# Fitting a small binder to a bacterial TIM barrel protein

A tryptophan on one helix of the target, a bacterial TIM barrel protein, offers a broad ring against which a partner can settle. The starting design, a minibinder of 64 residues, gathers side chains from each of its three helices around that ring and lays a short strand alongside a strand of the target.

Target sequence: MRAYTLGLYEKAMPGNLTWKEKLEAAKAAGFETMETEFMNTVQKAMTYVEQINSPYLGVYPDMGNITNAAVSYHTDVLKDIRRGAGHLVAVHLKETVPGVFREVPFGTGHVDFPAVIRETWELGVRKYVTEFWYTGNPEWKKDLDQAVGMMRPILDGCQ

Starting binder sequence: QPFKDEEEIKRLLLNMFSLEFKPKSKEAFKEAAKAFAELRKKMFDYTKAEFEKKFLEILRKYLK

The predicted pose of the binder on its target:
């Protein structure tokens, strides 16, 4: 068993394939996973919000997902957040590293939580939800302490 | 090494959604949630473009 995982980003395959066909092709070629994207920036979400133009539709971005997208696209995540001005309803706070979207411990990744929280706070966001997974860690309560201990002071500083 | 199954890929993709549907009524929310659940069940039978089109159709139907 290898100590690493090799995945495939779905955009290497024709866009007229279904996701099932892409999954099967990636598996047949020998990849261990497939990565995809859908609405992974505030800017992309805003194209739908503007098209629909409804008070019942807003943007609820995940800070890890949009930070990863900004790295991939060589763009500024704070500028992306600002494109959602007037339409941000809540924020998921998730830690990530480039190419990894799950199970990255808070404080070990690349998300600038002070900066993204300040920006979204100034745009009127008041609902924040930490998103992370139980991974079998017997010390899981420390993970809860880490999350609240990191986010509470940052959010209090915005008040 | 085992390949991640469809359910893991669906979970990852759904966690990338940046949209929030605010219910205009309890009834509209229930109808939209049912429609999204049915779309999600068949998600991988679609191309990305087909899924986006059906997703937008649900949004238009229940947000007007």
């Amino acid at each position: 068993m290898r100590a690493y995982t090799l995945g495939l980003y779905e955009k290497a395959m024709p866009g007229n394939l279904t996701w099932k066909e892409k999954l099967e092709a990636a598996k047949a070629a020998g990849f261990e996973t497939m990565e995809t994207e859908f609405m992974n920036t505030v800017q992309k979400a805003m194209t739908y919000v503007e098209q629909i133009n409804s008070p019942y539709l807003g943007v609820y971005p995940d800070m890890g997902n949009i930070t990863n997208a900004a790295v991939s696209y060589h763009t500024d995540v704070l500028k992306d957040i600002r494109r959602g001005a007037g339409h941000l309803v809540a924020v998921h706070l998730k830690e990530t590293v480039p190419g990894v979207f799950r199970e990255v411990p808070f404080g070990t990744g690349h998300v600038d939580f002070p900066a993204v929280i300040r920006e979204t706070w100034e745009l009127g966001v008041r609902k924040y939800v930490t998103e992370f997974w139980y991974t079998g860690n017997p010390e899981w309560k420390k993970d809860l302490d880490q999350a609240v201990g990191m986010m509470r002071p940052i959010l209090d500083g915005c008040q | 090494q085992p390949f991640k199954d469809e359910e893991e890929i669906k979970r990852l993709l759904l966690n990338m959604f940046s949209l929030e549907f605010k219910p205009k009524s309890k009834e509209a929310f229930k109808e939209a949630a049912k429609a999204f659940a049915e779309l999600r069940k068949k998600m991988f039978d679609y191309t990305k473009a087909e899924f986006e089109k059906k997703f937008l159709e649900i949004l238009r139907k229940y947000l007007k």

The structures and binding effects described here come from prediction, and none has been measured. Each candidate makes substitutions in the binder and is compared with the running best, which at first is the starting design.

## Thr3, Trp44 and Val55

Threonine in place of Phe3, tryptophan in place of Phe44 and valine in place of Phe55 are predicted to leave the binder holding the target less tightly. Phe3 lies against a patch that includes target Leu23 and Phe31, Phe44 against target Trp19, Lys20 and Leu23, and Phe55 against target Met39. The candidate has no reliable placement. Lost nonpolar surface or crowding by the larger ring could be responsible, but the effects cannot be separated.

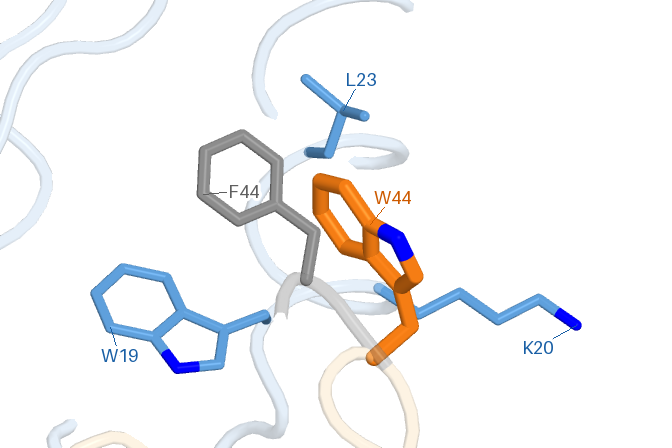
Tryptophan in place of binder Phe44, with the old side chain gray, the new one orange, and target Trp19, Lys20 and Leu23 blue. Only one of the repeated predictions is pictured each time, with dashes for its possible hydrogen bonds; the text counts only contacts that most of the models share.

## Phe22, Ser47 and Trp52

With phenylalanine in place of Lys22, serine in place of Thr47 and tryptophan in place of Glu52, predicted affinity is diminished versus the running best. In the binder's loops, Lys22 pairs its backbone with target Tyr56, and Thr47 rests on target Asn16 and Leu17. Glu52, in the third helix, touches target Phe38. No dependable complex emerges to show where the added rings would go.

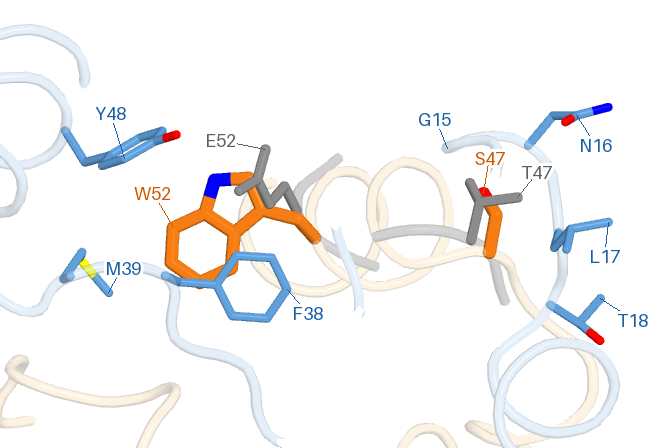
Serine in place of binder Thr47 and tryptophan in place of Glu52, with target Asn16, Leu17, Phe38 and Tyr48.

## Leu24

Incorporating leucine in place of Lys24 is expected to reduce affinity. This loop lysine leans on target Tyr56, whereas the candidate cannot be positioned with confidence. Lysine can lay its carbon chain on a ring while keeping its charged tip in water, which may suit this spot better than a wholly nonpolar group.

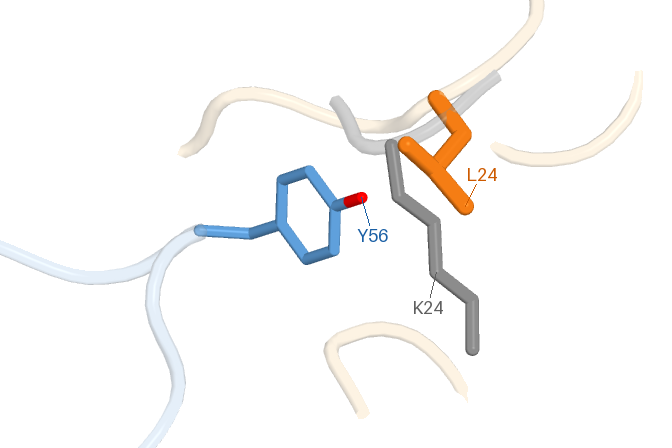
Leucine in place of binder Lys24, with target Tyr56.

## Val47, Asn56 and Gln63

If valine goes in place of Thr47, asparagine in place of Leu56 and glutamine in place of Leu63, the running best is predicted to remain the better binder. Leu56 covers target Tyr48, and Leu63 meets target Ile52, Tyr56 and Leu57. Polar amides plausibly match these surfaces poorly. However, position 47 also loses its hydroxyl, and the candidate's bound arrangement is uncertain.

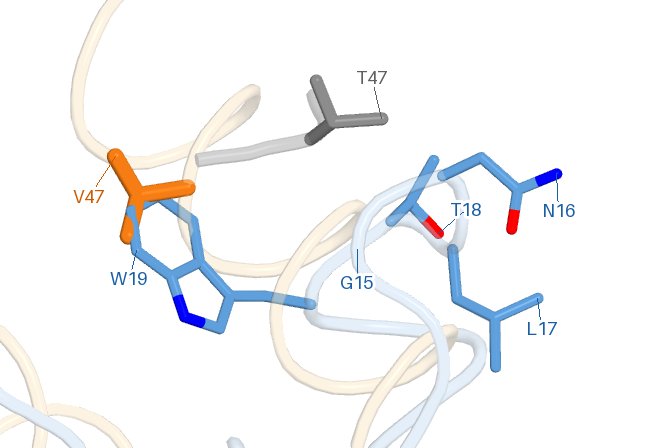
Valine in place of binder Thr47, overlaid on the earlier design's pose, with target Gly15 through Trp19.

## Ile18, His19 and Trp52

What isoleucine in place of Ser18, histidine in place of Leu19 and tryptophan in place of Glu52 do to predicted binding is reduce it. Ser18 makes a backbone hydrogen bond with target Tyr60, while Leu19 projects from the binder's strand toward target Met39, Ala45, Tyr48 and Leu57. Histidine may be too polar for that pocket, although without a trustworthy pose its companions remain suspects too. The starting design is still the running best.

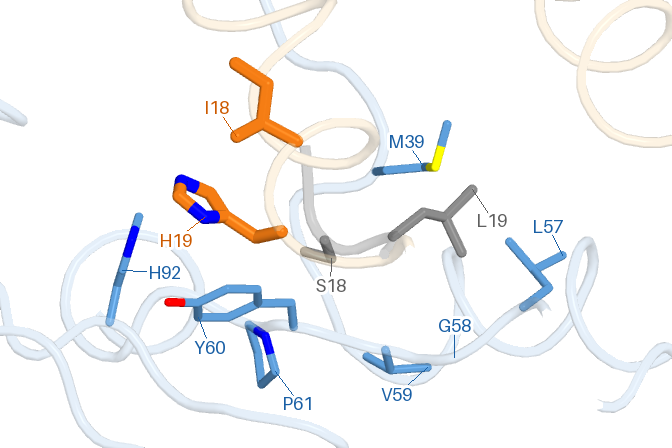
Histidine in place of binder Leu19 and isoleucine in place of Ser18, overlaid on the earlier design's pose, with target Met39, Leu57 and Tyr60.

## Gly18, Gln22 and Glu29

Glycine in place of Ser18, glutamine in place of Lys22 and glutamate in place of Phe29 are predicted to leave the binder holding the target far more tightly. Gly18 and Gln22 preserve the backbone hydrogen bonds to target Tyr60 and Tyr56, respectively, though position 22 no longer touches target Val89. Position 29, in the second helix, has no steady target contact before or after.

The binder shifts as a whole, bringing Phe17 onto target Tyr48 and Lys64 onto target Tyr56, while Phe3 leaves target Leu23, Phe31 and Glu32. Glycine's backbone freedom may help the adjoining strand settle, but no substitution earns the credit alone. All three carry forward in the new running best.

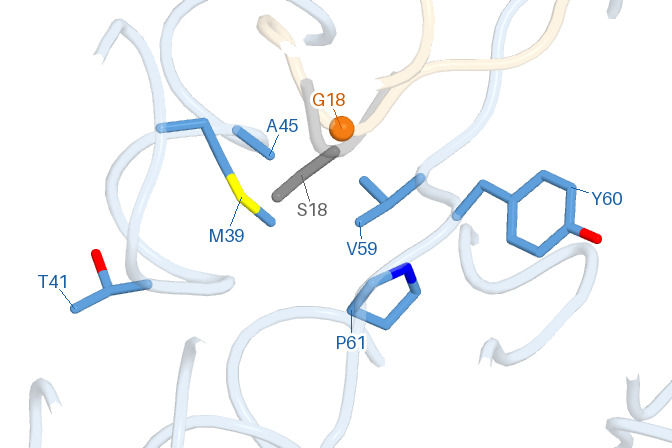
Glycine in place of binder Ser18, with target Met39, Val59, Tyr60 and Pro61.

## Glu16

With glutamate in place of Met16, computed affinity is greatly diminished. Near the end of the first helix, Met16 lies against target Phe38 and forms a backbone hydrogen bond with target Met39. The candidate finds no convincing placement, perhaps because a carboxylate pays heavily to shed water beside a nonpolar ring.

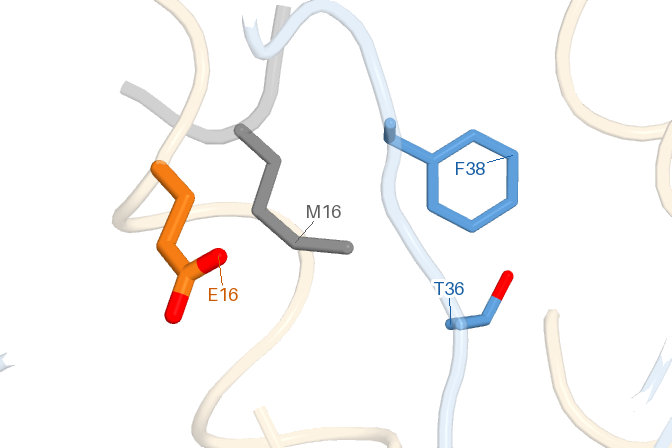
Glutamate in place of binder Met16, with target Thr36 and Phe38.

## Met17, Val51 and Gln63

Incorporating methionine in place of Phe17, valine in place of Phe51 and glutamine in place of Leu63 is expected to reduce affinity sharply. Both phenylalanines contact target Phe38, with Phe17 also reaching target Tyr48 and Phe51 target Trp19. Leu63 covers target Tyr56 and Leu57. The new complex is unresolved, and weakening several nonpolar patches at once is a likely explanation.

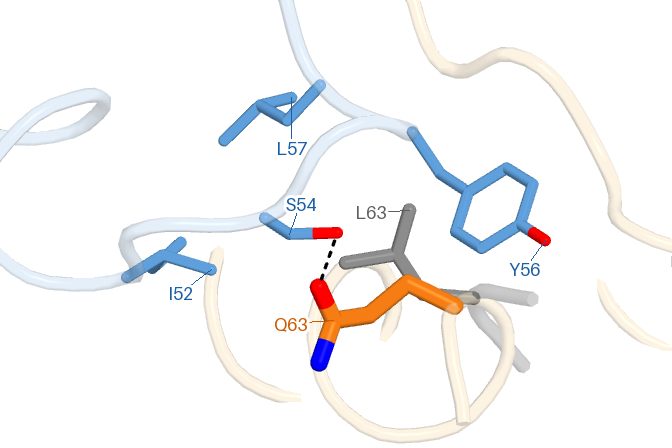
Glutamine in place of binder Leu63, with target Ile52, Ser54, Tyr56 and Leu57.

## Trp64

If tryptophan goes in place of Lys64, the running best is predicted to stay the stronger binder. At the end of the binder chain, either side chain rests on target Tyr56. The larger ring finds no additional partner, and the contacts do not explain the decline.

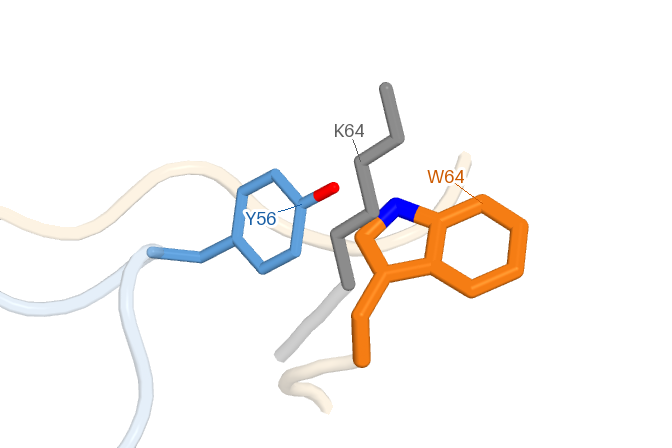
Tryptophan in place of binder Lys64, with target Tyr56.

## Thr15, Val19 and Val59

What threonine in place of Asn15 and valine in place of both Leu19 and Leu59 do to modelled binding is weaken it greatly. Position 15 trades a glancing contact with target His92 for a backbone hydrogen bond to target Asn65. Both valines keep contact with target Leu57. Val19 exchanges target Tyr48 for Met39 and Ala45, and Val59 adds target Ile52.

Although the first helix gains some contacts, Met16 leaves target Phe38, Phe17 leaves target Tyr48, and Lys48 loses its salt bridge to target Glu10. These losses may outweigh the gains.

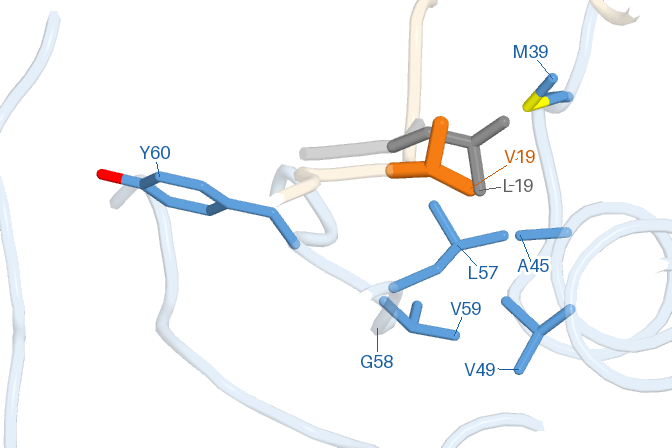
Valine in place of binder Leu19, with target Met39, Ala45 and Leu57.

## Glu48

Glutamate in place of Lys48 is predicted to leave the binder holding the target more tightly. At the start of the third helix, the lysine forms a salt bridge with target Glu10 and a hydrogen bond to the backbone of target Glu37. Glutamate gives these up and pairs with target Lys11, still resting on target Trp19 and Phe38. Elsewhere, binder Asn15 gains a hydrogen bond to target His92.

Neighboring opposite charges on the target thus offer a partner to either residue. The new interactions apparently outweigh any repulsion from target Glu10, and Glu48 joins the running best.

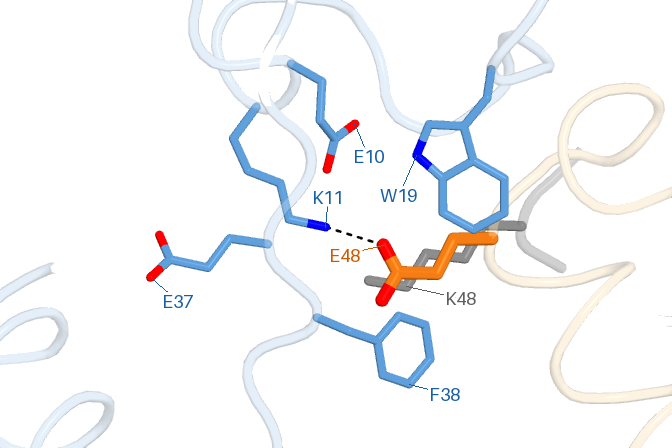
Glutamate in place of binder Lys48, with target Glu10, Lys11, Trp19, Glu37 and Phe38.

## Asp52

With aspartate in place of Glu52, predicted affinity falls far below that of the running best. Either acid forms a salt bridge with target Lys44 and a hydrogen bond with target Tyr48, so the local contacts do not explain the drop. The third helix gains contacts, but Asn15, Met16 and Phe17 lose target His92, Phe38 and Tyr48, respectively. The shorter side chain may keep its partners at the first helix's expense.

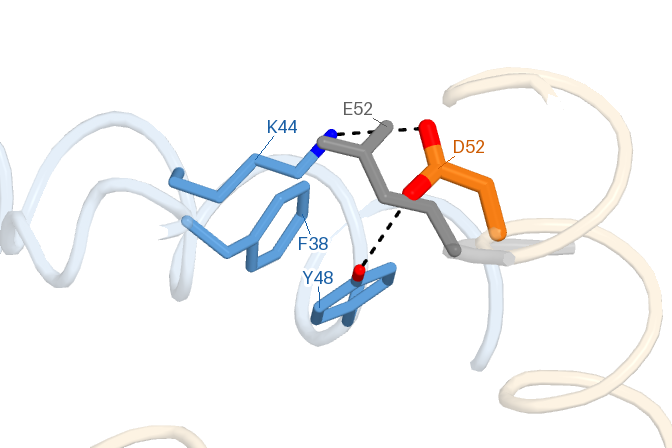
Aspartate in place of binder Glu52, with target Phe38, Lys44 and Tyr48.

## Ala59

Incorporating alanine in place of Leu59 is expected to cut affinity severely. Leu59 extends from the third helix to target Ile52, and the alanine candidate has no well-defined pose. A lone methyl group is presumably too short to fill that space.

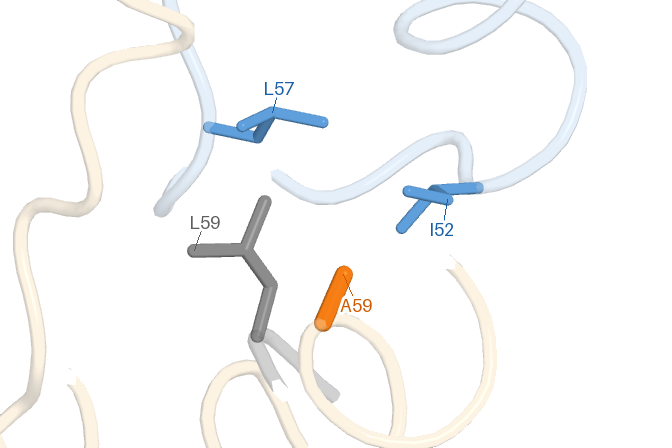
Alanine in place of binder Leu59, with target Ile52 and Leu57.

## Lys15, Leu44 and Glu45

If lysine goes in place of Asn15, leucine in place of Phe44 and glutamate in place of Asp45, the running best is predicted to be the better binder by far. Asn15 forms hydrogen bonds with target Asn65, His92 and Glu131. Lysine replaces this network with a salt bridge to target Glu131, but also approaches the like charge of target Lys94. Leu44 exchanges target Lys20 and Met34 packing for target Leu23, while either acid at 45 only grazes target Thr18. Positions 15 and 44 seem the likelier causes.

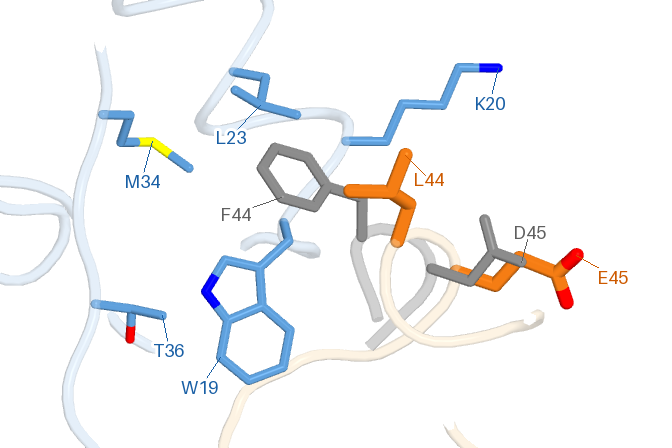
Leucine in place of binder Phe44 and glutamate in place of Asp45, with target Trp19, Lys20, Leu23 and Met34.

## Lys63

What lysine in place of Leu63 does to computed binding is reduce it steeply. The leucine sits against target Tyr56 and Leu57, and with lysine the binder cannot be reliably placed. This position appears to need a nonpolar side chain, consistent with both candidates that carry glutamine here.

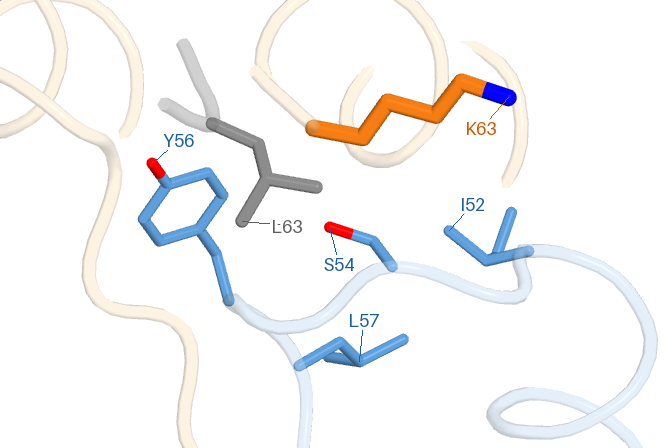
Lysine in place of binder Leu63, with target Ile52, Ser54, Tyr56 and Leu57.

## Met18, Val22 and Ser60

Methionine in place of Gly18, valine in place of Gln22 and serine in place of Arg60 are predicted to leave the binder less tightly bound. The backbone hydrogen bonds at 18 and 22 survive, and Met18 reaches target Met39, Asn40, Thr41, Pro61 and Ile66. Ser60, however, scarcely reaches target Ile52, on which the arginine rests.

The binder shifts, returning Phe3 to target Leu23 while parting Asn15 from target His92 and Phe17 from target Tyr48. Added packing in one place may come at the cost of the fit elsewhere.

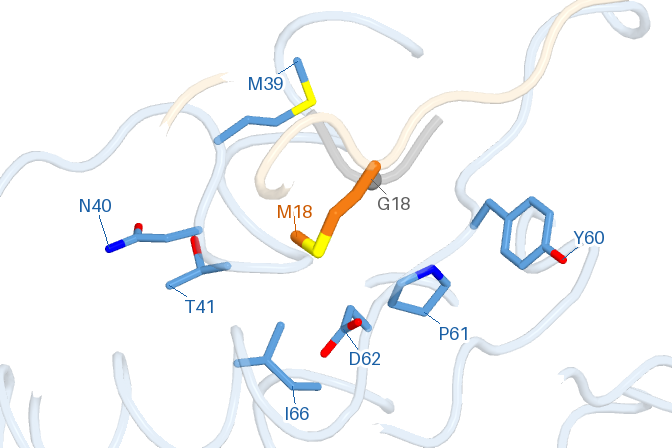
Methionine in place of binder Gly18, with target Met39, Asn40, Thr41, Tyr60, Pro61 and Ile66.

## Leu44

With leucine in place of Phe44 alone, predicted affinity is diminished. Leucine keeps the contact with target Trp19 and the backbone hydrogen bond to target Lys20, but again trades packing on target Lys20 and Met34 for Leu23. A flat phenyl ring seems to fit this surface better. The decline is milder than when Lys15 and Glu45 accompany it, suggesting that one or both add a cost.

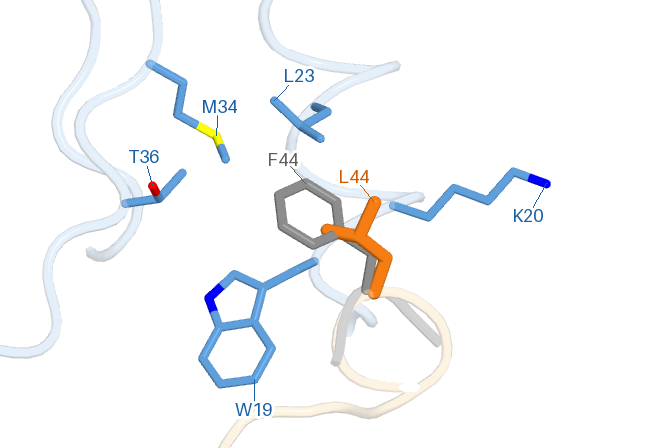
Leucine in place of binder Phe44, with target Trp19, Lys20, Leu23 and Met34.

## Gly18, Gln22, Glu29 and Glu48 together

The best design overall carries glycine in place of Ser18, glutamine in place of Lys22, glutamate in place of Phe29 and glutamate in place of Lys48. It is predicted to bind far better than the starting design, through a confidently modelled interface.

Final binder sequence: QPFKDEEEIKRLLLNMFGLEFQPKSKEAEKEAAKAFAELRKKMFDYTEAEFEKKFLEILRKYLK

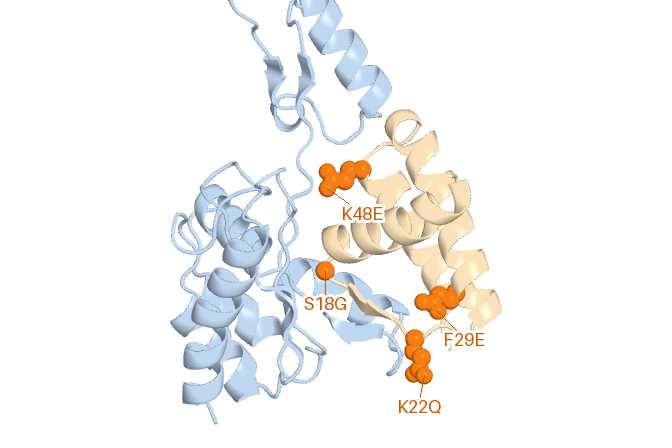
The whole final complex, with the target pale blue, the binder pale orange and the side chains that differ from the start as orange spheres.

## What this target wants from a binder

The predictions favor nonpolar cover for the target's aromatic residues. Binder Met43, Phe44 and Phe51 surround target Trp19, while binder Met16, Phe17 and Phe51 meet target Phe38. Leucines at binder positions 19, 56, 59 and 63 cover the patch formed by target Tyr48, Ile52, Tyr56 and Leu57. Backbone hydrogen bonds from binder positions 18, 20 and 22 align the strand, with glycine at 18 and glutamine at 22 favored as part of a combination that includes Glu29.

The favored polar groups are asparagine at 15 for target Asn65, His92 and Glu131, glutamate at 48 for target Lys11, and glutamate at 52 for target Lys44 and Tyr48. The predictions disfavor an acid at 16, lysine at 63, shorter side chains at 52 or 59, leucine at 24 or 44, and tryptophan at 64. They also suggest caution toward changes that add contacts while pulling binder Phe17 away from target Tyr48.